Side-chain changes in an antibody against Sugar fermentation stimulation protein B

A tryptophan on a helix is the landmark of this site on Sugar fermentation stimulation protein B. Near it lies a loop mixing acidic, histidine and hydrophobic residues.

Target sequence: MEQKLIDWHPADIIAALRKRGTSMAAESRRSGLSSSTLANVLTRPWPKGEMIIARAIGTEPWVIWPSRYHDPITHEFIDRSKLIRKDRRRHSKA

Starting antibody Fv: VH: QVHLVQSGSELKKPGASVKVSCKASGYSLASYGIKWVRQAPGQGLEWMGWISLAFDKLAYAQGFTGRFVFSLDTSVDTAFLEISSLKTEDTGIYYCATPGLERSPYGYRPSGDRSVWGRGTLVTVSS VL: QSVLTQPPSASGTPGQSVNISCSGSSSNIGASNVYWYQQLPGTAPKLLIYRNNKRASGVPDRFSGSKSDTSASLAISGLRSEDEADYYCATADYRLGEMLFGGGTKLTVL

Structure prediction before any mutation:
């Protein structure tokens, strides 16, 4: 079966989280954010939020949001997951 | 690893047809898409267009909207370029290309730092 | 006639540096990522530079890319005889809705 690369509807994202026994608000709190903050990913690009949601659903962010991970003209893959900040030292107590 | 293996050279007469194949190693690659590029003898590269079932996309560059047809056969992970009513001006090397792949937690994903090209198929159109 | 303009040829001696220019417009280089390809004689093109200035996997650090405004440049330092090849810039053009290749530059190492 061919996989379509079309952005998921926000309702489908919410439903997929519920099928995994979680919610947008729960995942937001688990990530150290306010309950409403993670929902911003539904309306605008945010690589970290996209990864949080994708992990909770058990898929890749570009499966949920193909339009955010591909050039709008050439459809070449743009690995925006590599834009997530890698400097974890700034968040440590050391 | 991803490889693209293209069919062998073709010698055709004007008015004939040719079908060039591009077989991918790696099942998800044909779903992600194949780009076609032409290079006439002694000339530069020309982007011909792109086909992807996953994106529901079939796009031909200007100049390639007539006699050129892209298709995919996902059962054998092979892309095809068919050129009908061949002209001597169609002589050239035809390349297929796609992004490379890398491992991810949920399978494979396109790599941003690699491009995979077939070695090209020479099509010669001569009377 | 390519929308992306490159000099048809360039040359240098071993050990020197060379720059290959690629001139475009606000609808292509000015708005989109630039890629550079190397084509050795008788071979398929090979990606050198992606996203304006990132080296592709396995590409030596003597190759570098840059862009400014509507122009891009490929720089090759420490020129070697094996660098003799054709070089193409590439980018999307958002007005045409297509990928574009430059006309290509034949680099000769003297």
């Amino acid at each position: 079966m061919e996989q379509k690369l079309i952005d998921w509807h926000p309702a489908d994202i919410i439903a997929a989280l519920r099928k995994r026994g979680t919610s947008m608000a729960a995942e937001s709190r688990r990530s150290g954010l306010s309950s409403s903050t993670l929902a911003n990913v539904l309306t605008r690009p945010w690589p970290k939020g996209e990864m949080i949601i994708a992990r909770a659903i058990g898929t890749e962010p570009w499966v949920i949001w193909p339009s955010r991970y591909h050039d709008p003209i050439t459809h070449e893959f743009i690995d925006r997951s590599k834009l997530i900040r890698k400097d974890r030292r700034r968040h440590s107590k050391a | 690893q991803v490889h693209l293996v293209q069919s062998g050279s073709e010698l055709k007469k004007p008015g004939a047809s040719v079908k060039v194949s591009c077989k991918a190693s790696g099942y998800s690659l044909a779903s992600y898409g194949i780009k076609w590029v032409r290079q006439a003898p002694g000339q530069g590269l020309e982007w011909m267009g792109w086909i992807s079932l996953a994106f529901d996309k079939l796009a031909y560059a200007q100049g390639f909207t007539g006699r050129f047809v892209f298709s995919l056969d996902t059962s054998v992970d092979t892309a095809f370029l068919e050129i009908s009513s061949l002209k001597t001006e169609d002589t050239g090397i035809y390349y297929c290309a796609t992004p490379g792949l890398e491992r991810s937690p949920y399978g494979y994903r396109p790599s941003g730092d690699r491009s995979v090209w077939g070695r090209g198929t020479l099509v010669t159109v001569s009377s | 006639q390519s929308v992306l303009t490159q000099p048809p040829s360039a040359s240098g001696t071993p050990g020197q540096s060379v720059n290959i220019s690629c001139s475009g417009s606000s609808s292509n280089i000015g708005a989109s990522n630039v890629y550079w390809y190397q084509q050795l004689p008788g071979t398929a093109p090979k990606l050198l530079i992606y996203r304006n200035n990132k080296r592709a996997s396995g590409v030596p650090d003597r190759f570098s890319g840059s862009k400014s405004d509507t122009s891009a440049s490929l720089a090759i330092s420490g020129l070697r005889s094996e660098d003799e090849a054709d070089y193409y810039c590439a980018t999307a053009d958002y007005r045409l809705g297509e990928m574009l290749f430059g006309g290509g530059t034949k680099l000769t190492v003297l």

All structures and outcomes here are predictions, with no affinity measurements behind them. Antibody residues carry H: (heavy) or L: (light) and are numbered sequentially along each chain; unprefixed residues belong to the target. Each variant is made from, and compared with, the parent, the best design so far.

H:P110W, in CDR-H3, underperforms in silico. The proline rests against F77 in the target loop, whereas the tryptophan variant cannot be placed reliably. Its large ring may not fit, or CDR-H3 may need proline's rigidity.

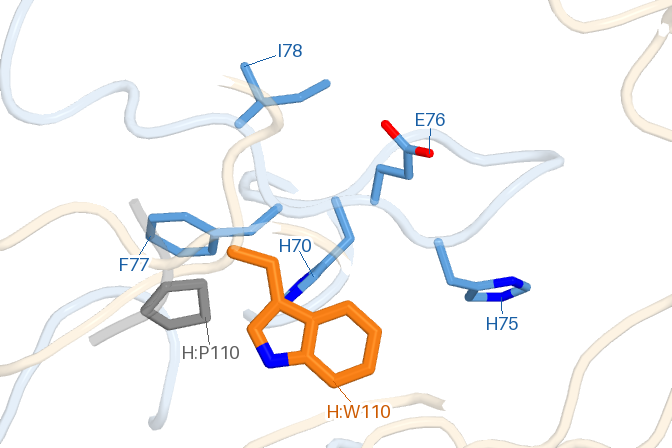
H:P110W laid onto the parent's pose near H75 and F77, with the old side chain gray, the new one orange and target residues blue. Each close-up shows one of several predicted models, with close polar atoms joined by dashes; the discussion ignores those that don't recur across predictions.

L:Y35R, in CDR-L1, leaves predicted affinity about level and is not kept. The tyrosine only grazes E76. Arginine could in principle pair with that acid, but no dependable pose emerges to show it.

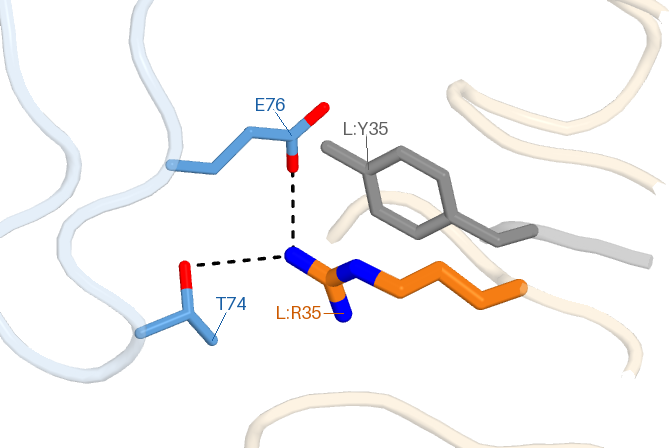
L:Y35R beside T74 and E76.

L:A92W, in CDR-L3, is predicted to be damaging. Alanine's methyl group sits against I73, and with tryptophan the binding geometry becomes uncertain. There may be little room beside this branched target residue.

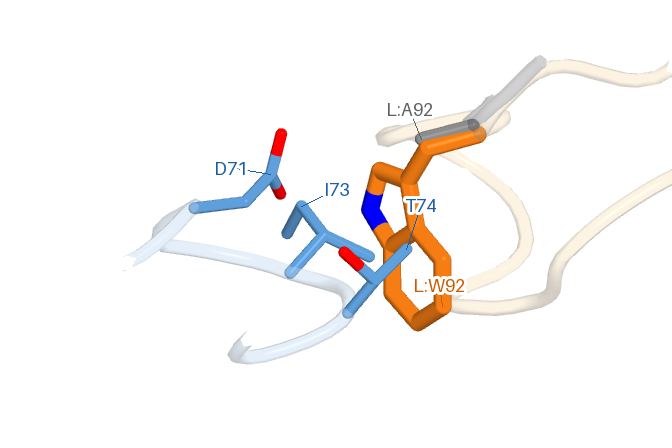
L:A92W laid onto the parent's pose, with D71, I73 and T74.

With L:A92R, predicted affinity also falls. Alanine's fit against I73 again gives way to an unresolved pose, despite the acidic D71 nearby. Two chemically different replacements suggest that size is the shared problem, and the starting design remains the parent.

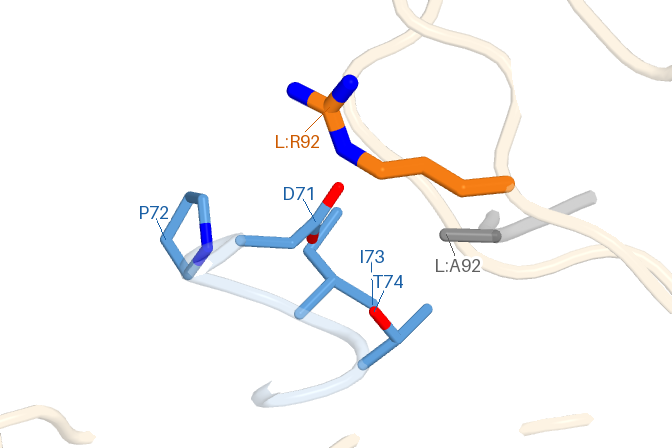
L:A92R near D71, P72, I73 and T74.

H:R109K, in CDR-H3, outperforms the parent in silico and is carried forward. Arginine lies against the helix tryptophan, W62, and forms a salt bridge with D79. Lysine keeps both interactions and adds packing with F77 and D79, while H:S104 also reaches W62. The slimmer side chain probably settles more easily among the aromatic rings.

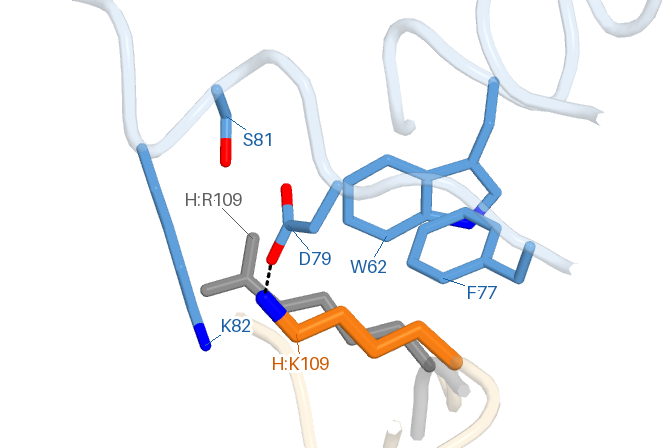
H:R109K with W62, F77 and D79.

H:S104M, in CDR-H3, is predicted to be tolerated, without a gain, so serine stays. Serine hydrogen-bonds to E60 and touches W62; methionine touches both but lacks the bond. The extra nonpolar contact may roughly offset the lost polar one.

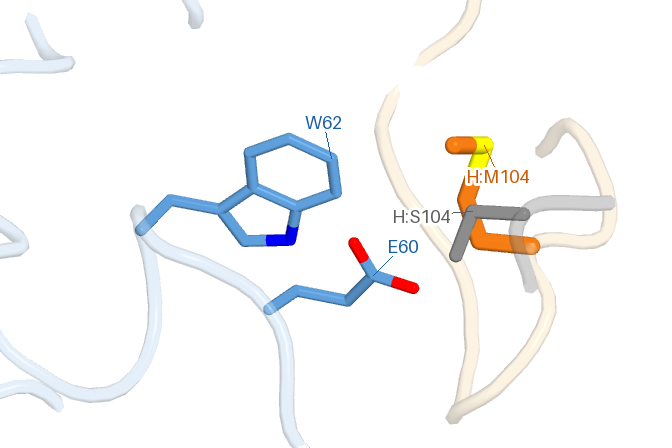
H:S104M beside E60 and W62.

H:Y106A, also in CDR-H3, is expected to enhance affinity and joins the parent. Tyrosine covers G58, T59 and E60, with a backbone hydrogen bond to E60; alanine retains just the E60 packing. H:S104 loses its E60 and W62 contacts, and H:K109 its salt bridge. In exchange, CDR-H1 engages the target's N-terminus: H:A30 bonds backbone to backbone with Q3, and H:S31 hydrogen-bonds to M1 and Q3. Removing the ring seems to let the antibody reseat itself.

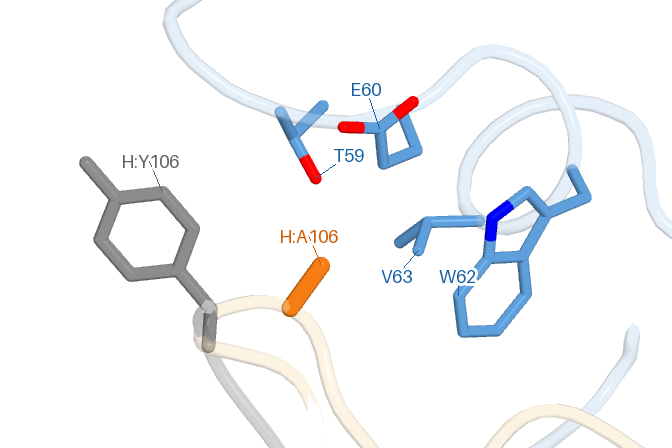
H:Y106A near T59, E60 and W62, with the old binder laid onto the new pose.

With L:Y94R, in CDR-L3, predicted affinity rises, and this variant becomes the parent. Tyrosine hydrogen-bonds to D71 and leans on P72 and I73. Arginine makes a salt bridge with D71 and still touches I73, plausibly suiting a spot that is both acidic and greasy. Elsewhere, L:N33 and L:R51 engage E76 and H:Y108 meets Q3, although H:W50 loses a hydrogen bond to H75.

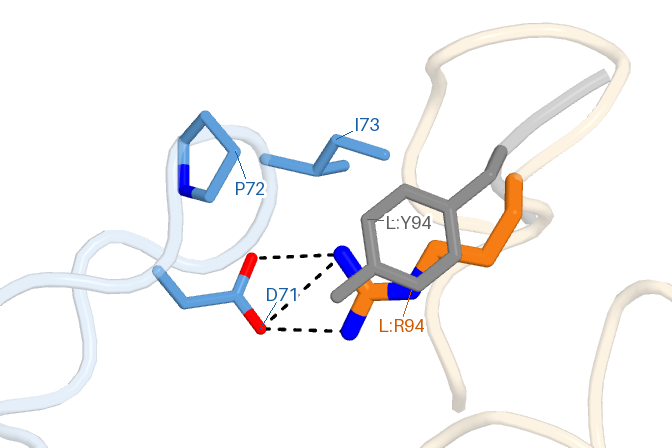
L:Y94R with D71, P72 and I73.

L:M99L, in CDR-L3, underperforms in silico and is dropped. Both side chains contact I73 and T74, so the local contacts do not explain the result. Farther away, H:Y108 leaves Q3, perhaps reflecting a small adjustment around the branched leucine.

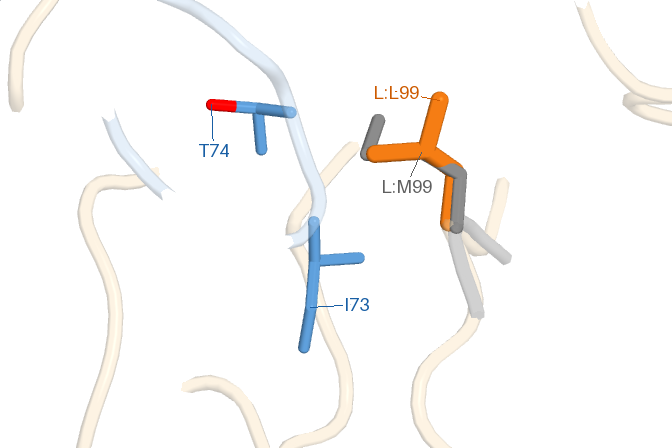
L:M99L beside I73 and T74.

H:S52N, in CDR-H2, is predicted to be severely damaging. Serine has no stable contact with the target. Asparagine reaches H75, but the antibody shifts, separating H:A30 from E2 and Q3 and breaking the H:S31 bond to M1. The new contact apparently costs much of the N-terminal grip.

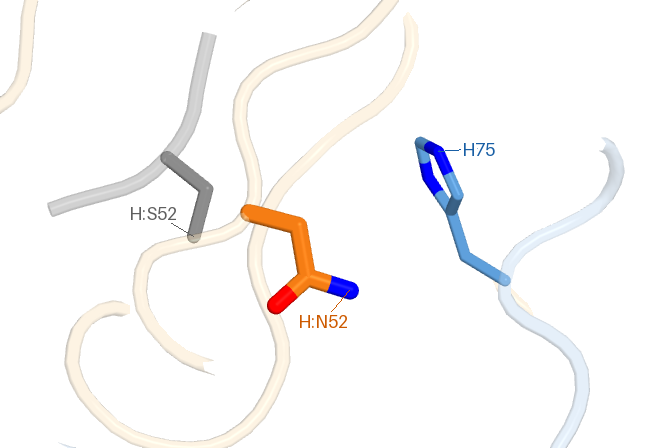
H:S52N next to H75.

H:P110Y is expected to reduce affinity greatly. Where proline simply meets F77, tyrosine touches L5, H70 and H75, and its backbone bonds to H70 and F77. Yet H:A30 and H:S31 lose their hydrogen bonds to the N-terminus. Together with the tryptophan result, this suggests that a large ring here disturbs the wider fit.

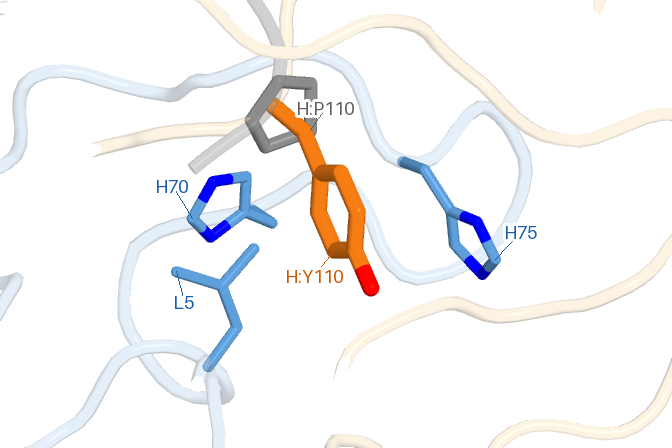
H:P110Y near L5, H70 and H75, with the old binder laid onto the new pose.

With H:K109L, predicted affinity falls steeply. Lysine spans W62 and F77, while leucine reaches only F77. H:P110 gains a backbone bond to F77 and H:F55 meets H75, but the same N-terminal hydrogen bonds disappear. Since the D79 salt bridge is already absent from the parent, lysine's reach may matter as much as its charge.

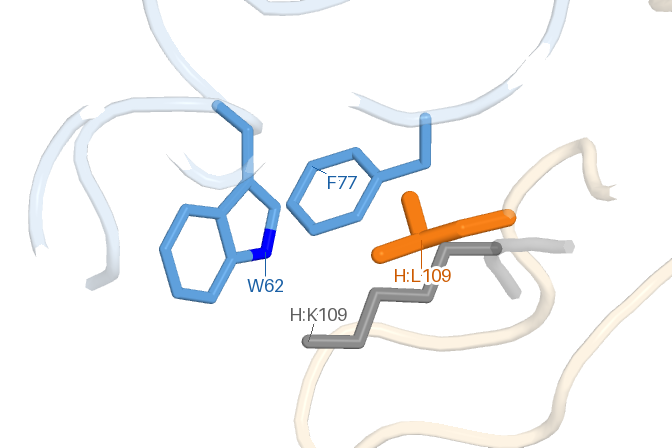
H:K109L with W62 and F77.

H:Y32F, in CDR-H1, underperforms by a wide margin in silico. Tyrosine lays its ring against L5 and H70 and hydrogen-bonds to the H75 backbone. The phenylalanine variant yields no trustworthy pose. Only the hydroxyl is removed, which points to that group as an anchor.

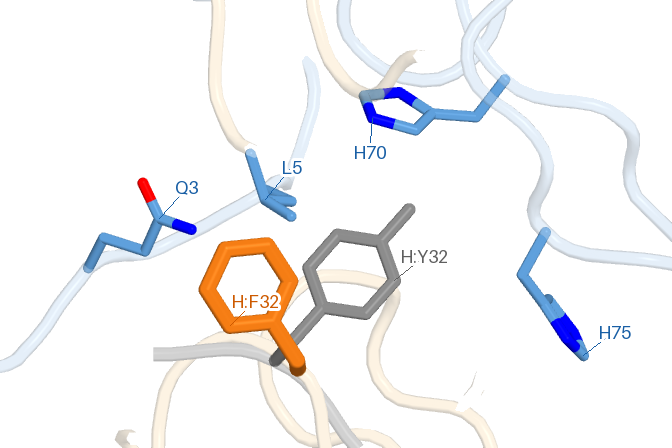
H:Y32F laid onto the parent's pose, with L5, H70 and H75.

H:S31D, in CDR-H1, is predicted to be highly damaging. Aspartate keeps the backbone bond to Q3 but loses serine's bond to the M1 backbone, possibly because a carboxylate cannot donate a hydrogen bond. Contacts of H:A30 and H:A54 with Q3, and of H:Y32 with H70, also go. New ones at H75 and E76 apparently do not compensate.

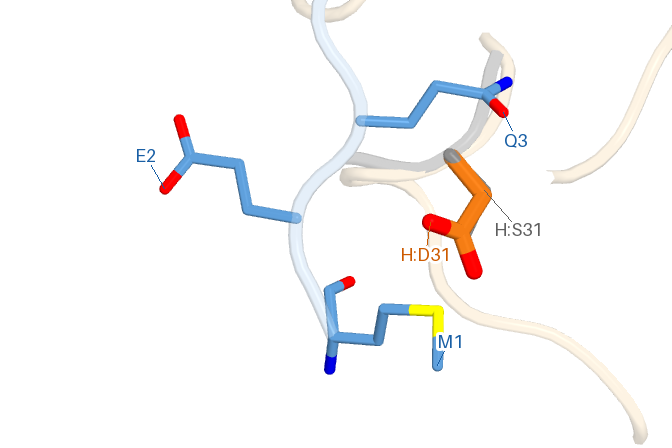
H:S31D beside M1, E2 and Q3.

L:D93L, in CDR-L3, is expected to reduce affinity sharply, so the parent stands. Aspartate only brushes I73, and the leucine variant has no well-defined placement. The contacts do not explain so large an effect; aspartate may help shape its own loop.

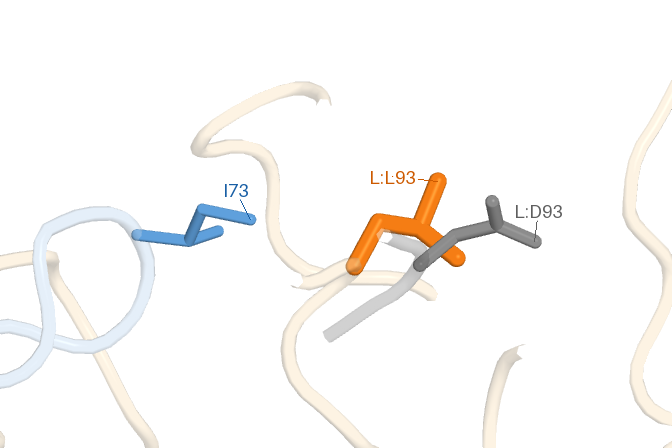
L:D93L laid onto the parent's pose near I73.

The best design is H:Y106A/H:R109K/L:Y94R. It far outperforms the start in silico, though its modelled interface carries only moderate confidence.

Final sequence: VH: QVHLVQSGSELKKPGASVKVSCKASGYSLASYGIKWVRQAPGQGLEWMGWISLAFDKLAYAQGFTGRFVFSLDTSVDTAFLEISSLKTEDTGIYYCATPGLERSPAGYKPSGDRSVWGRGTLVTVSS VL: QSVLTQPPSASGTPGQSVNISCSGSSSNIGASNVYWYQQLPGTAPKLLIYRNNKRASGVPDRFSGSKSDTSASLAISGLRSEDEADYYCATADRRLGEMLFGGGTKLTVL

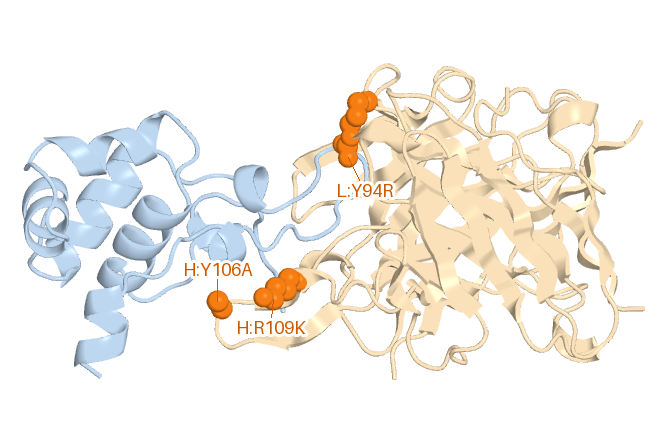
The whole final complex, with the target pale blue, the binder pale orange and the side chains of H:Y106A/H:R109K/L:Y94R as orange spheres.

The predictions favor a binder that holds the target's N-terminus, helix and H70–F77 loop together. At the N-terminus, they favor backbone bonds from H:A30 and H:A54 and a small hydrogen-bond donor at H:S31, with H:Y32 supplying both ring and hydroxyl between L5 and the loop. At the helix, they favor a small H:A106 by E60 and a long, slender H:K109 reaching across W62 and F77. Along the loop, they favor positive L:R94 at D71, compact L:A92 at I73 and flexible L:M99 at I73 and T74, while L:N33, L:Y35 and L:R51 provide polar partners for E76.

They disfavor bulk in place of H:P110 or L:A92, even modest enlargement of H:S52, an acid at H:S31 and leucine for L:D93. Above all, they argue against gaining local contacts at the expense of the hydrogen bonds to the target's N-terminus.